# Shaping a nanobody against elongation factor 1-beta

A phenylalanine sits in a loop of elongation factor 1-beta from Euryarchaeota, its ring one of the largest nonpolar shapes in this part of the protein. Nearby are short stretches of strand and a second loop rich in charged residues. This surface is the target for a 118-residue nanobody.

Target sequence: MGRVAATIKIMPKDPDVDMDKLKDEIKKMIPKGVELKNFDVKPIAFGLMALYALFVMEDKEGGTEDIERAISRLEDVESVMVESVGLI

Starting nanobody: QVQLQESGGGLVQAGGSLRLSCAASGTIFSILAQGWYRQAPGKEREFVATITKRGKIQYADSVKGRFTISRDNAKNTVYLQMNSLKPEDTAVYYCAVLVSESLGLLYWGQGTQVTVSS

The predicted pose of the binder on its target:
């Protein structure tokens, strides 16, 4: 039916986290039926950066929960939040 | 929700010292970083100093060597020791805390005025 675009905000544990390494780790865990469109890295405060990931997936049961859980288990990730979800 | 209480501001002569304190209370959150910003009249709020969860300290270039940030984790309190104060340090100083549960939201204190004369 339709497809869903989701922006996931990923907070690293501290300013020393290698954002390129973090991007590579996320790329390896993308579930079937989910497409990573891009990353954006934005400063937040105090030298900390947030990683924003845009995913596109089929509108199905569970939504973004599987990829949220996978990213949350990464050693360098402090927290994960779905910032927006929309049909496209 | 985090509540922030600043203290220690006031009027001081150039070359003098002040110590600011910021106590955090409220709902228990994981604090990623704590620190200070300041805003002089007619200027944008600017970064002053921070200490991160893992203990990394950073200062704005304009205050390096004069200001020292420290914290007491048992009291959830961050301090700013300001030495060799200059008139250009005159500003409202804001305590700020970055928490993980809010995905990088900053909580701000109401600010404390620091005025350096002469």

Every structure and binding outcome here comes from a computer prediction, not a measurement. Residues are numbered sequentially along each chain, with no antibody numbering scheme. All swaps are in the nanobody, and each candidate is compared with the working design, the best one so far. At the outset, the nanobody cannot be placed reliably on the target.

## 1. Does L103F make the nanobody stickier?

No, it is predicted to be about equally sticky. The swap puts an aromatic ring in place of a CDR3 leucine, but neither version settles into a trustworthy pose, so there are no contacts to compare. The starting design stays.

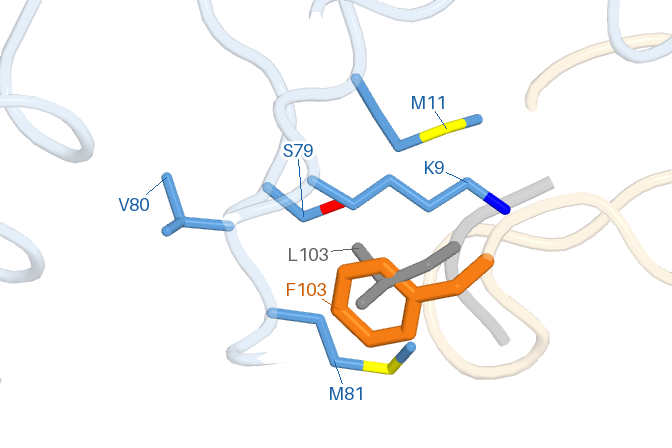
L103F near target K9, M11 and M81, with the old side chain in gray, the new one in orange and target residues in blue. Only one of the repeated predictions is pictured each time, with dashes for its possible hydrogen bonds; the text goes by what most predictions agree on, which may be fewer bonds.

## 2. Can I order L32K+L103G without worrying about losing binding?

No, predicted binding drops. A CDR1 leucine becomes charged and a CDR3 leucine loses its side chain. Shedding nonpolar surface may be the cost, but the pose is still uncertain and neither swap can be singled out.

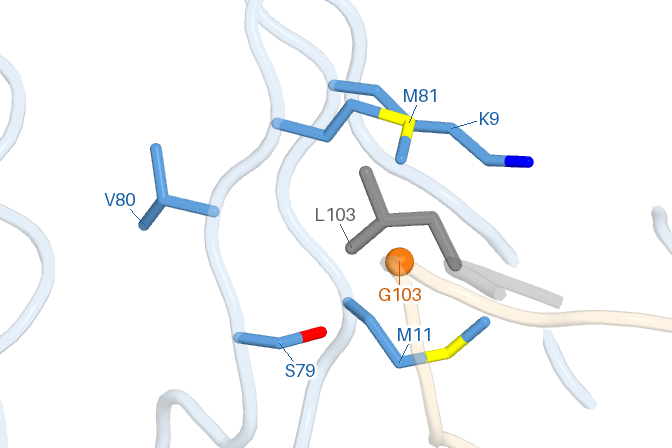
L103G near target K9, M11 and M81.

## 3. Following G35K, how does binding compare with the working design?

It is predicted to be worse. A long, charged lysine may fit poorly where CDR1 had only a glycine, though there is no dependable pose to check this against. Both this candidate and the previous one are dropped.

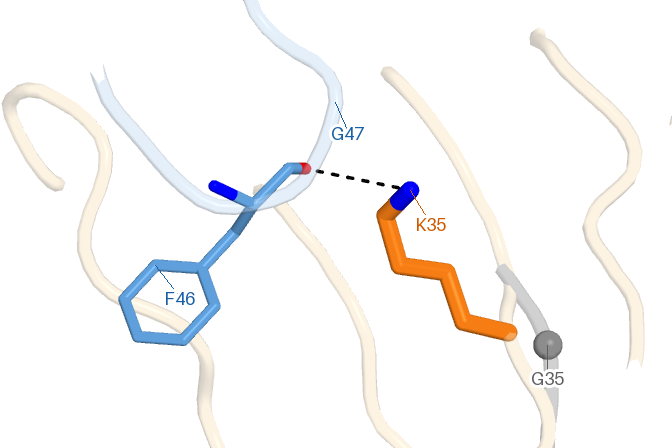
G35K near target F46 and G47, with the old binder laid onto the new pose.

## 4. After S100R, how well does the nanobody bind?

Better than before, by prediction. A credible pose now appears, with the new CDR3 arginine lying against target E78. Arginine reaches much farther than serine, and its positive charge plausibly suits that acidic neighbor. This becomes the working design.

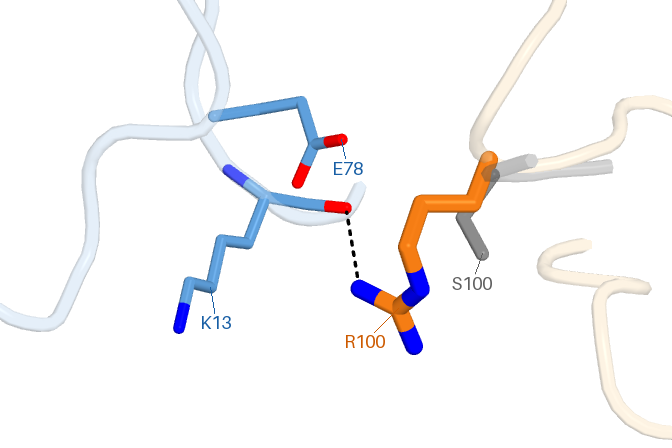
S100R near target K13 and E78, with the old binder laid onto the new pose.

## 5. How does A33G affect binding?

Unfavorably: modelled binding suffers. In CDR1, A33 rests against the target's loop phenylalanine, F46, and with glycine the pose becomes uncertain again. The lost methyl group may matter for packing, or glycine may loosen the loop. A33 stays.

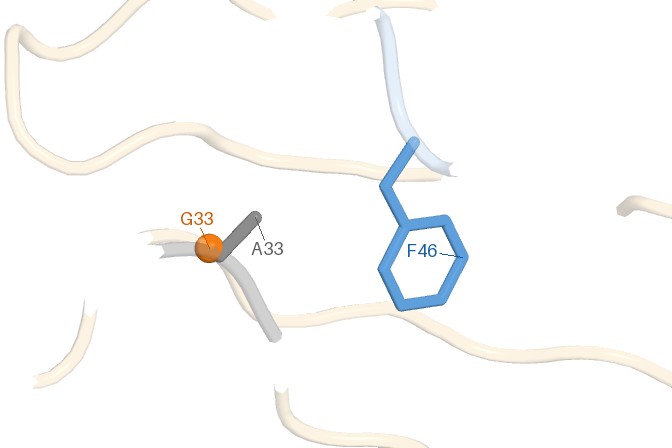
A33G near target F46, with the variant laid onto the earlier design's pose.

## 6. What happens to affinity when Q58L is introduced?

Predicted affinity rises. The CDR2 glutamine only grazes target G47, while leucine brushes both F46 and G47. The contacts remain light, but a nonpolar side chain is probably a better neighbor for that ring. L58 is carried forward.

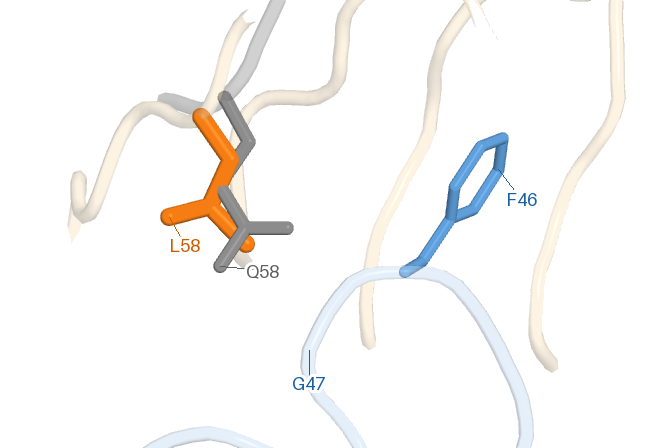
Q58L near target F46 and G47.

## 7. Does I28T make the nanobody stickier?

No, it comes out about equally sticky in the model. Neither isoleucine nor threonine at this CDR1 position keeps up a contact with the target, which likely explains the indifference. The working design keeps I28.

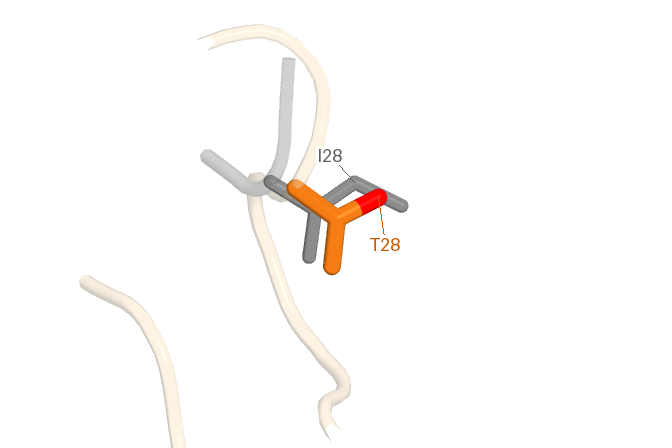
I28T, with no target residue close enough to be drawn.

## 8. Can I order L32F+E101D+L103F+G104D without risking binding?

Yes, binding is predicted to improve, and all four swaps are kept. The pose shifts. Where L32 lay against target D14 and P15, F32 meets M11, K13, L48 and E78. L103 only skimmed target M11 and E78, whereas F103 spreads over K9, I10, M11, A50 and M81. The acidic newcomers touch little: D101 grazes target M81, and D104 gives up glycine's faint contacts with I44 and L48.

Elsewhere, nanobody Y37 gains a hydrogen bond to the backbone of target F46, and K53 forms a salt bridge with target E78. Nanobody T52 lets go of target P15 and D16, while R54 leaves D16 and comes close to the like-charged K13.

Two rings around the target's M11 are an appealing explanation, but the credit belongs to the set. L103F alone made no clear difference in the starting design.

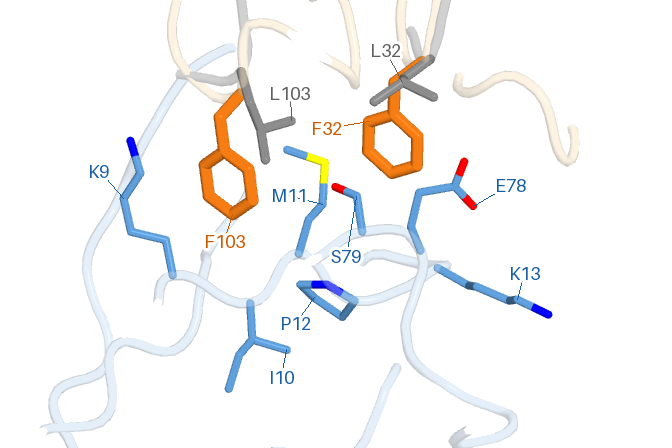
L103F and L32F near target K9, M11, K13 and E78, with the old binder laid onto the new pose.

## 9. Following F32G, how does binding compare with the working design?

It is predicted to be far worse. Glycine removes the ring that touched target M11, K13, L48 and E78, and the nanobody can no longer be placed with confidence. This single swap suggests that F32 is an anchor, so it stays.

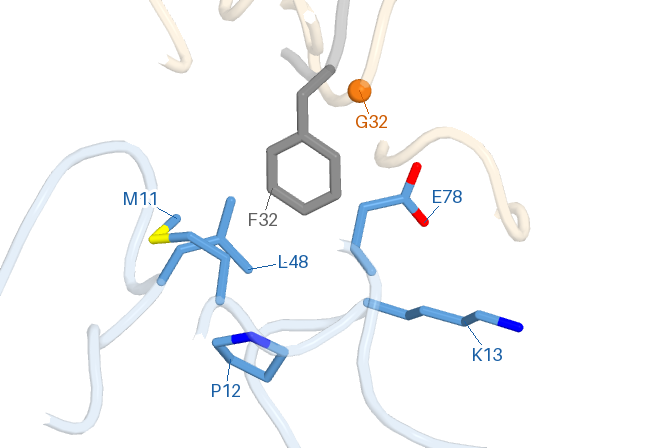
F32G near target M11, K13, L48 and E78.

## 10. After S102N+L105E, how well does the nanobody bind?

Better than before, according to the model, and both CDR3 swaps join the working design. N102 grazes target M81 just as serine did, position 105 has no lasting contact either way, and F103 loses touch with target A50. The contacts do not explain the gain.

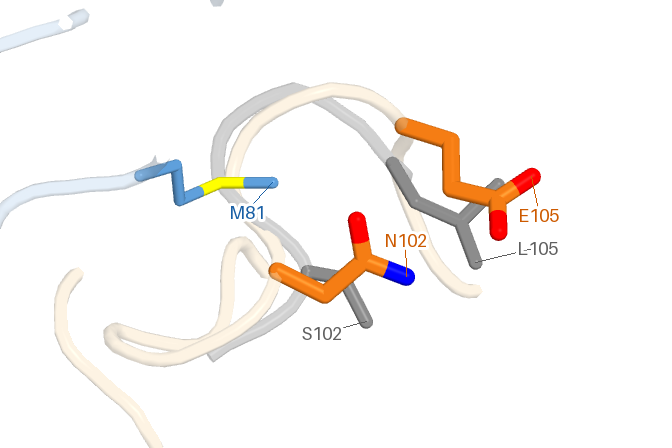
S102N and L105E, shown with target M81.

## 11. How does T50N+K53V+L58E+L106V affect binding?

Very unfavorably: predicted binding suffers badly. Valine cannot keep K53's salt bridge with target E78, and E58 abandons the contacts that leucine now makes with target P15, G47 and L48. N50 still touches target F46, but the shorter V106 trades F46 for I44 while keeping A45.

Nanobody L98 also loses target A45, and R100 loses a hydrogen bond to the backbone of target E78. Charge pairing and nonpolar packing erode together, so no one swap takes the blame. None is kept.

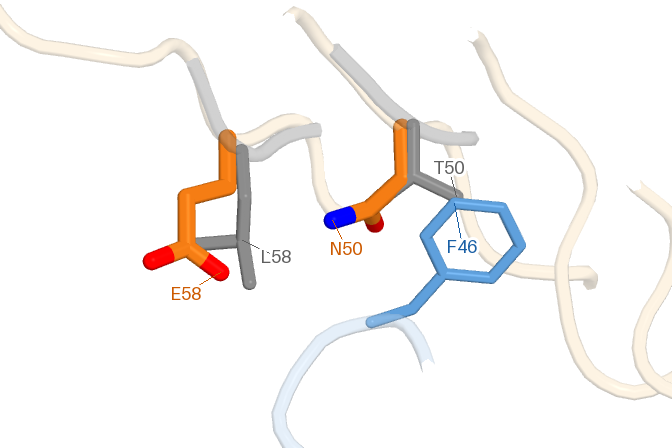
L58E and T50N near target F46, with the old binder laid onto the new pose.

## 12. What happens to affinity with F32L+A33Y+K56Y+A96L?

Predicted affinity falls steeply, and no reliable pose remains. A33 and A96 both touch target F46, so larger residues may crowd it. The candidate also gives up the F32 ring and replaces K56, which lies along target D14 and P15 and forms a salt bridge with D16. Any of these could contribute, and the set is dropped.

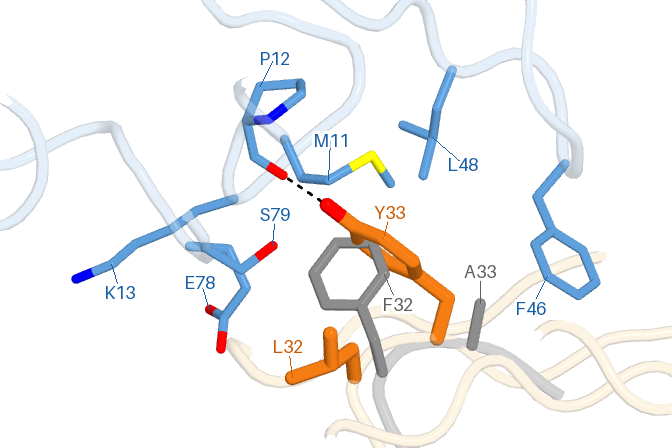
A33Y and F32L near target M11, F46, L48 and E78.

## 13. Does K53E+L58H+A96I+L98Y make the nanobody stickier?

No, it is predicted to be far less sticky, and its placement becomes uncertain. K53E puts a negative charge where lysine paired with target E78, and histidine makes position 58 more polar. A96I and L98Y add bulk at two positions already touching target F46. Repulsion and crowding are both plausible, and the working design stands.

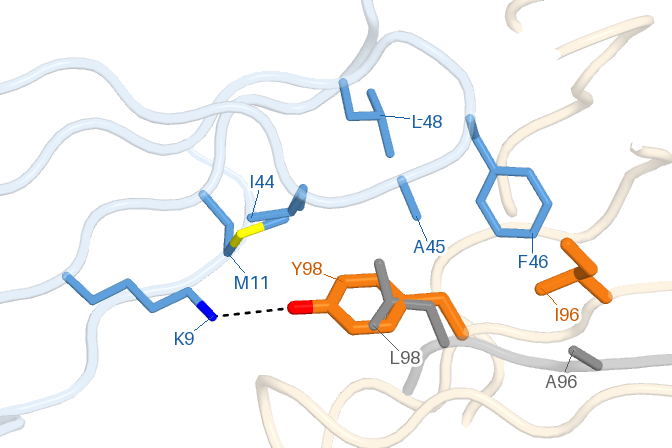
L98Y and A96I near target I44, A45 and F46.

## 14. Can I order G35L+T50N+K53R+L98S without risking binding?

No, predicted binding drops sharply, again with no dependable pose. K53R keeps the positive charge that faced target E78, but the other three swaps rework the surroundings of target F46. Leucine adds bulk at G35, asparagine replaces T50, and serine strips away L98's nonpolar surface. Their effects cannot be separated, and none is kept.

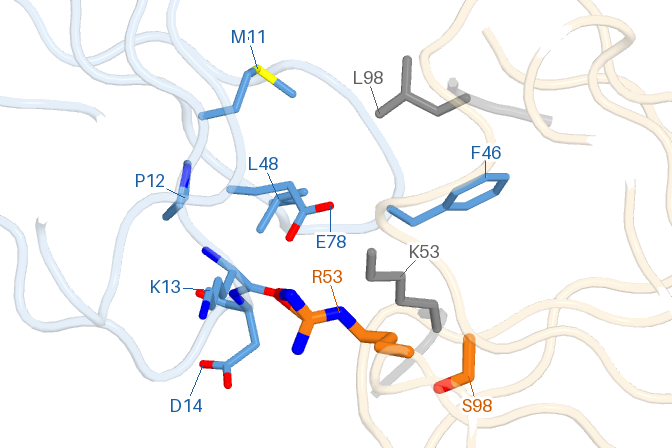
K53R and L98S near target M11, F46 and E78.

## 15. Following R54G+F103Y, how does binding compare with the working design?

It is predicted to be far worse, and the pair is discarded. R54 now lies along target K13 and D14, forming a salt bridge with the latter, and glycine keeps none of this. Y103 holds on to target M11 and I44 and gains a hydrogen bond to S79, but loses K9 and M81. Nanobody R100 also loses its backbone hydrogen bond to target S79.

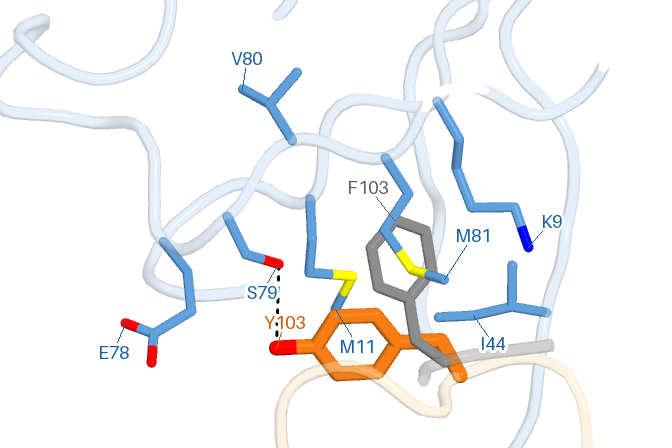
F103Y near target K9, M11, I44, S79 and M81.

## 16. After K53S+R54S, how well does the nanobody bind?

Less well than before, by prediction. The serines remove CDR2's salt bridges to target E78 and D14, with S54 only brushing K13 and D14. Nanobody L98 picks up target M11, but L58 loses G47 and R100 loses its hydrogen bond to the E78 backbone. Long, positive side chains seem to suit these acidic partners, so both stay.

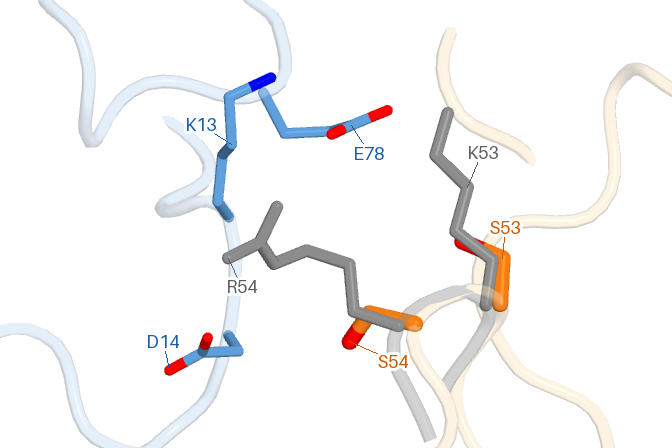
R54S and K53S near target K13, D14 and E78.

## 17. How does R100Q+F103L affect binding?

Very unfavorably in the model. R100 holds target E78 through packing, a salt bridge and a hydrogen bond to its backbone, and its own backbone bonds to target S79. Glutamine still touches and hydrogen-bonds to E78, but loses the charge pairing and the S79 link. L103 keeps target M11 and gains a backbone hydrogen bond to K9, yet no longer reaches I44 or M81.

Nanobody K53 settles closer against target E78, but D104 nears the like-charged target E83, F32 loses K13 and L58 loses G47. The new contacts apparently cannot cover the losses, and both swaps are dropped.

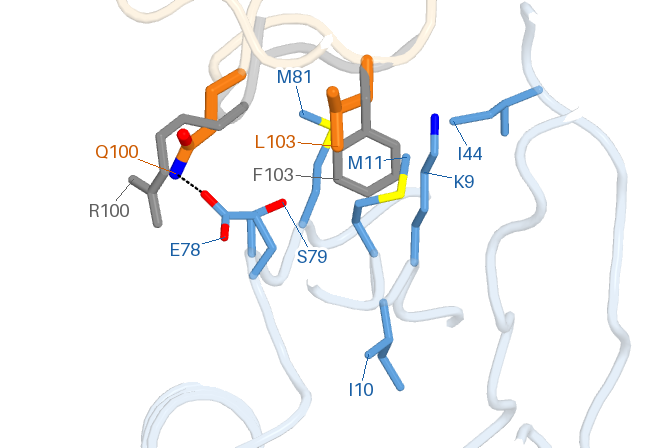
F103L and R100Q near target K9, M11, E78 and M81.

## 18. What happens to affinity when F103Y is introduced alone?

Predicted affinity falls, so F103 stays. Tyrosine again gains a hydrogen bond to target S79 at the expense of packing against K9 and M81. Nanobody R100 loses its own bond to S79, and F32 loses target K13. The hydroxyl seems to disturb more than it adds. The drop is smaller than in candidate 15, suggesting that R54G added to the damage there.

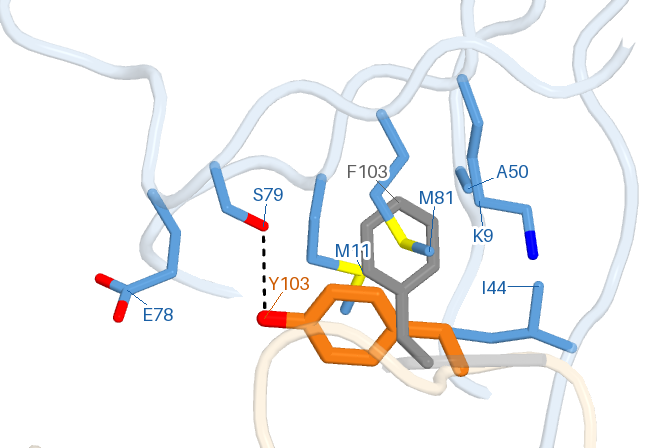
F103Y near target K9, M11, S79 and M81.

## The resulting design

Candidate 10 is the best overall, carrying L32F+Q58L+S100R+E101D+S102N+L103F+G104D+L105E. It has a confidently modelled interface and is predicted to bind far better than the start.

Final nanobody: QVQLQESGGGLVQAGGSLRLSCAASGTIFSIFAQGWYRQAPGKEREFVATITKRGKILYADSVKGRFTISRDNAKNTVYLQMNSLKPEDTAVYYCAVLVRDNFDELYWGQGTQVTVSS

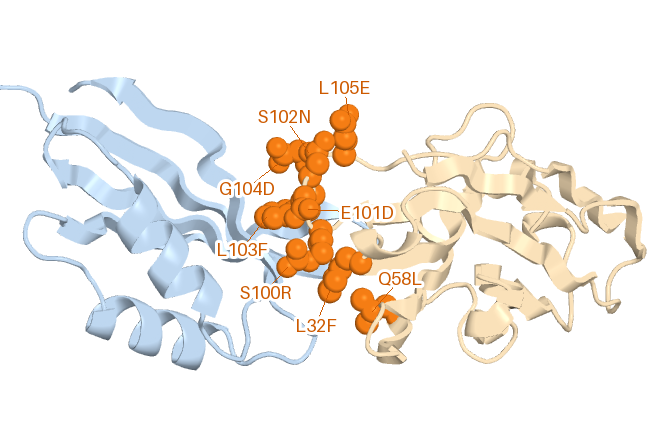
The whole final complex, with the target in pale blue, the binder in pale orange and side chains that differ from the start as orange spheres.

## What this target wants

The predictions favor a snug, largely nonpolar cradle for target F46. Nanobody A33, Y37, F47, T50, A96, L98 and L106 line it, with Y37 also bonding to the target backbone and L58 covering neighboring G47 and L48. Beside target M11, they favor phenylalanines at nanobody positions 32 and 103.

Around this core, they favor complementary charges: nanobody K53 and R100 for target E78, R54 for D14, K56 for D16, and D104 for K9. Several of these pairings are seen in the model but never tested alone.

The clearest things to avoid are glycine at nanobody position 32 or 33 and tyrosine at 103. Crowding the F46 cradle and stripping positive charge from CDR2 or position 100 also look costly in the predictions, though that evidence comes mostly from combined swaps.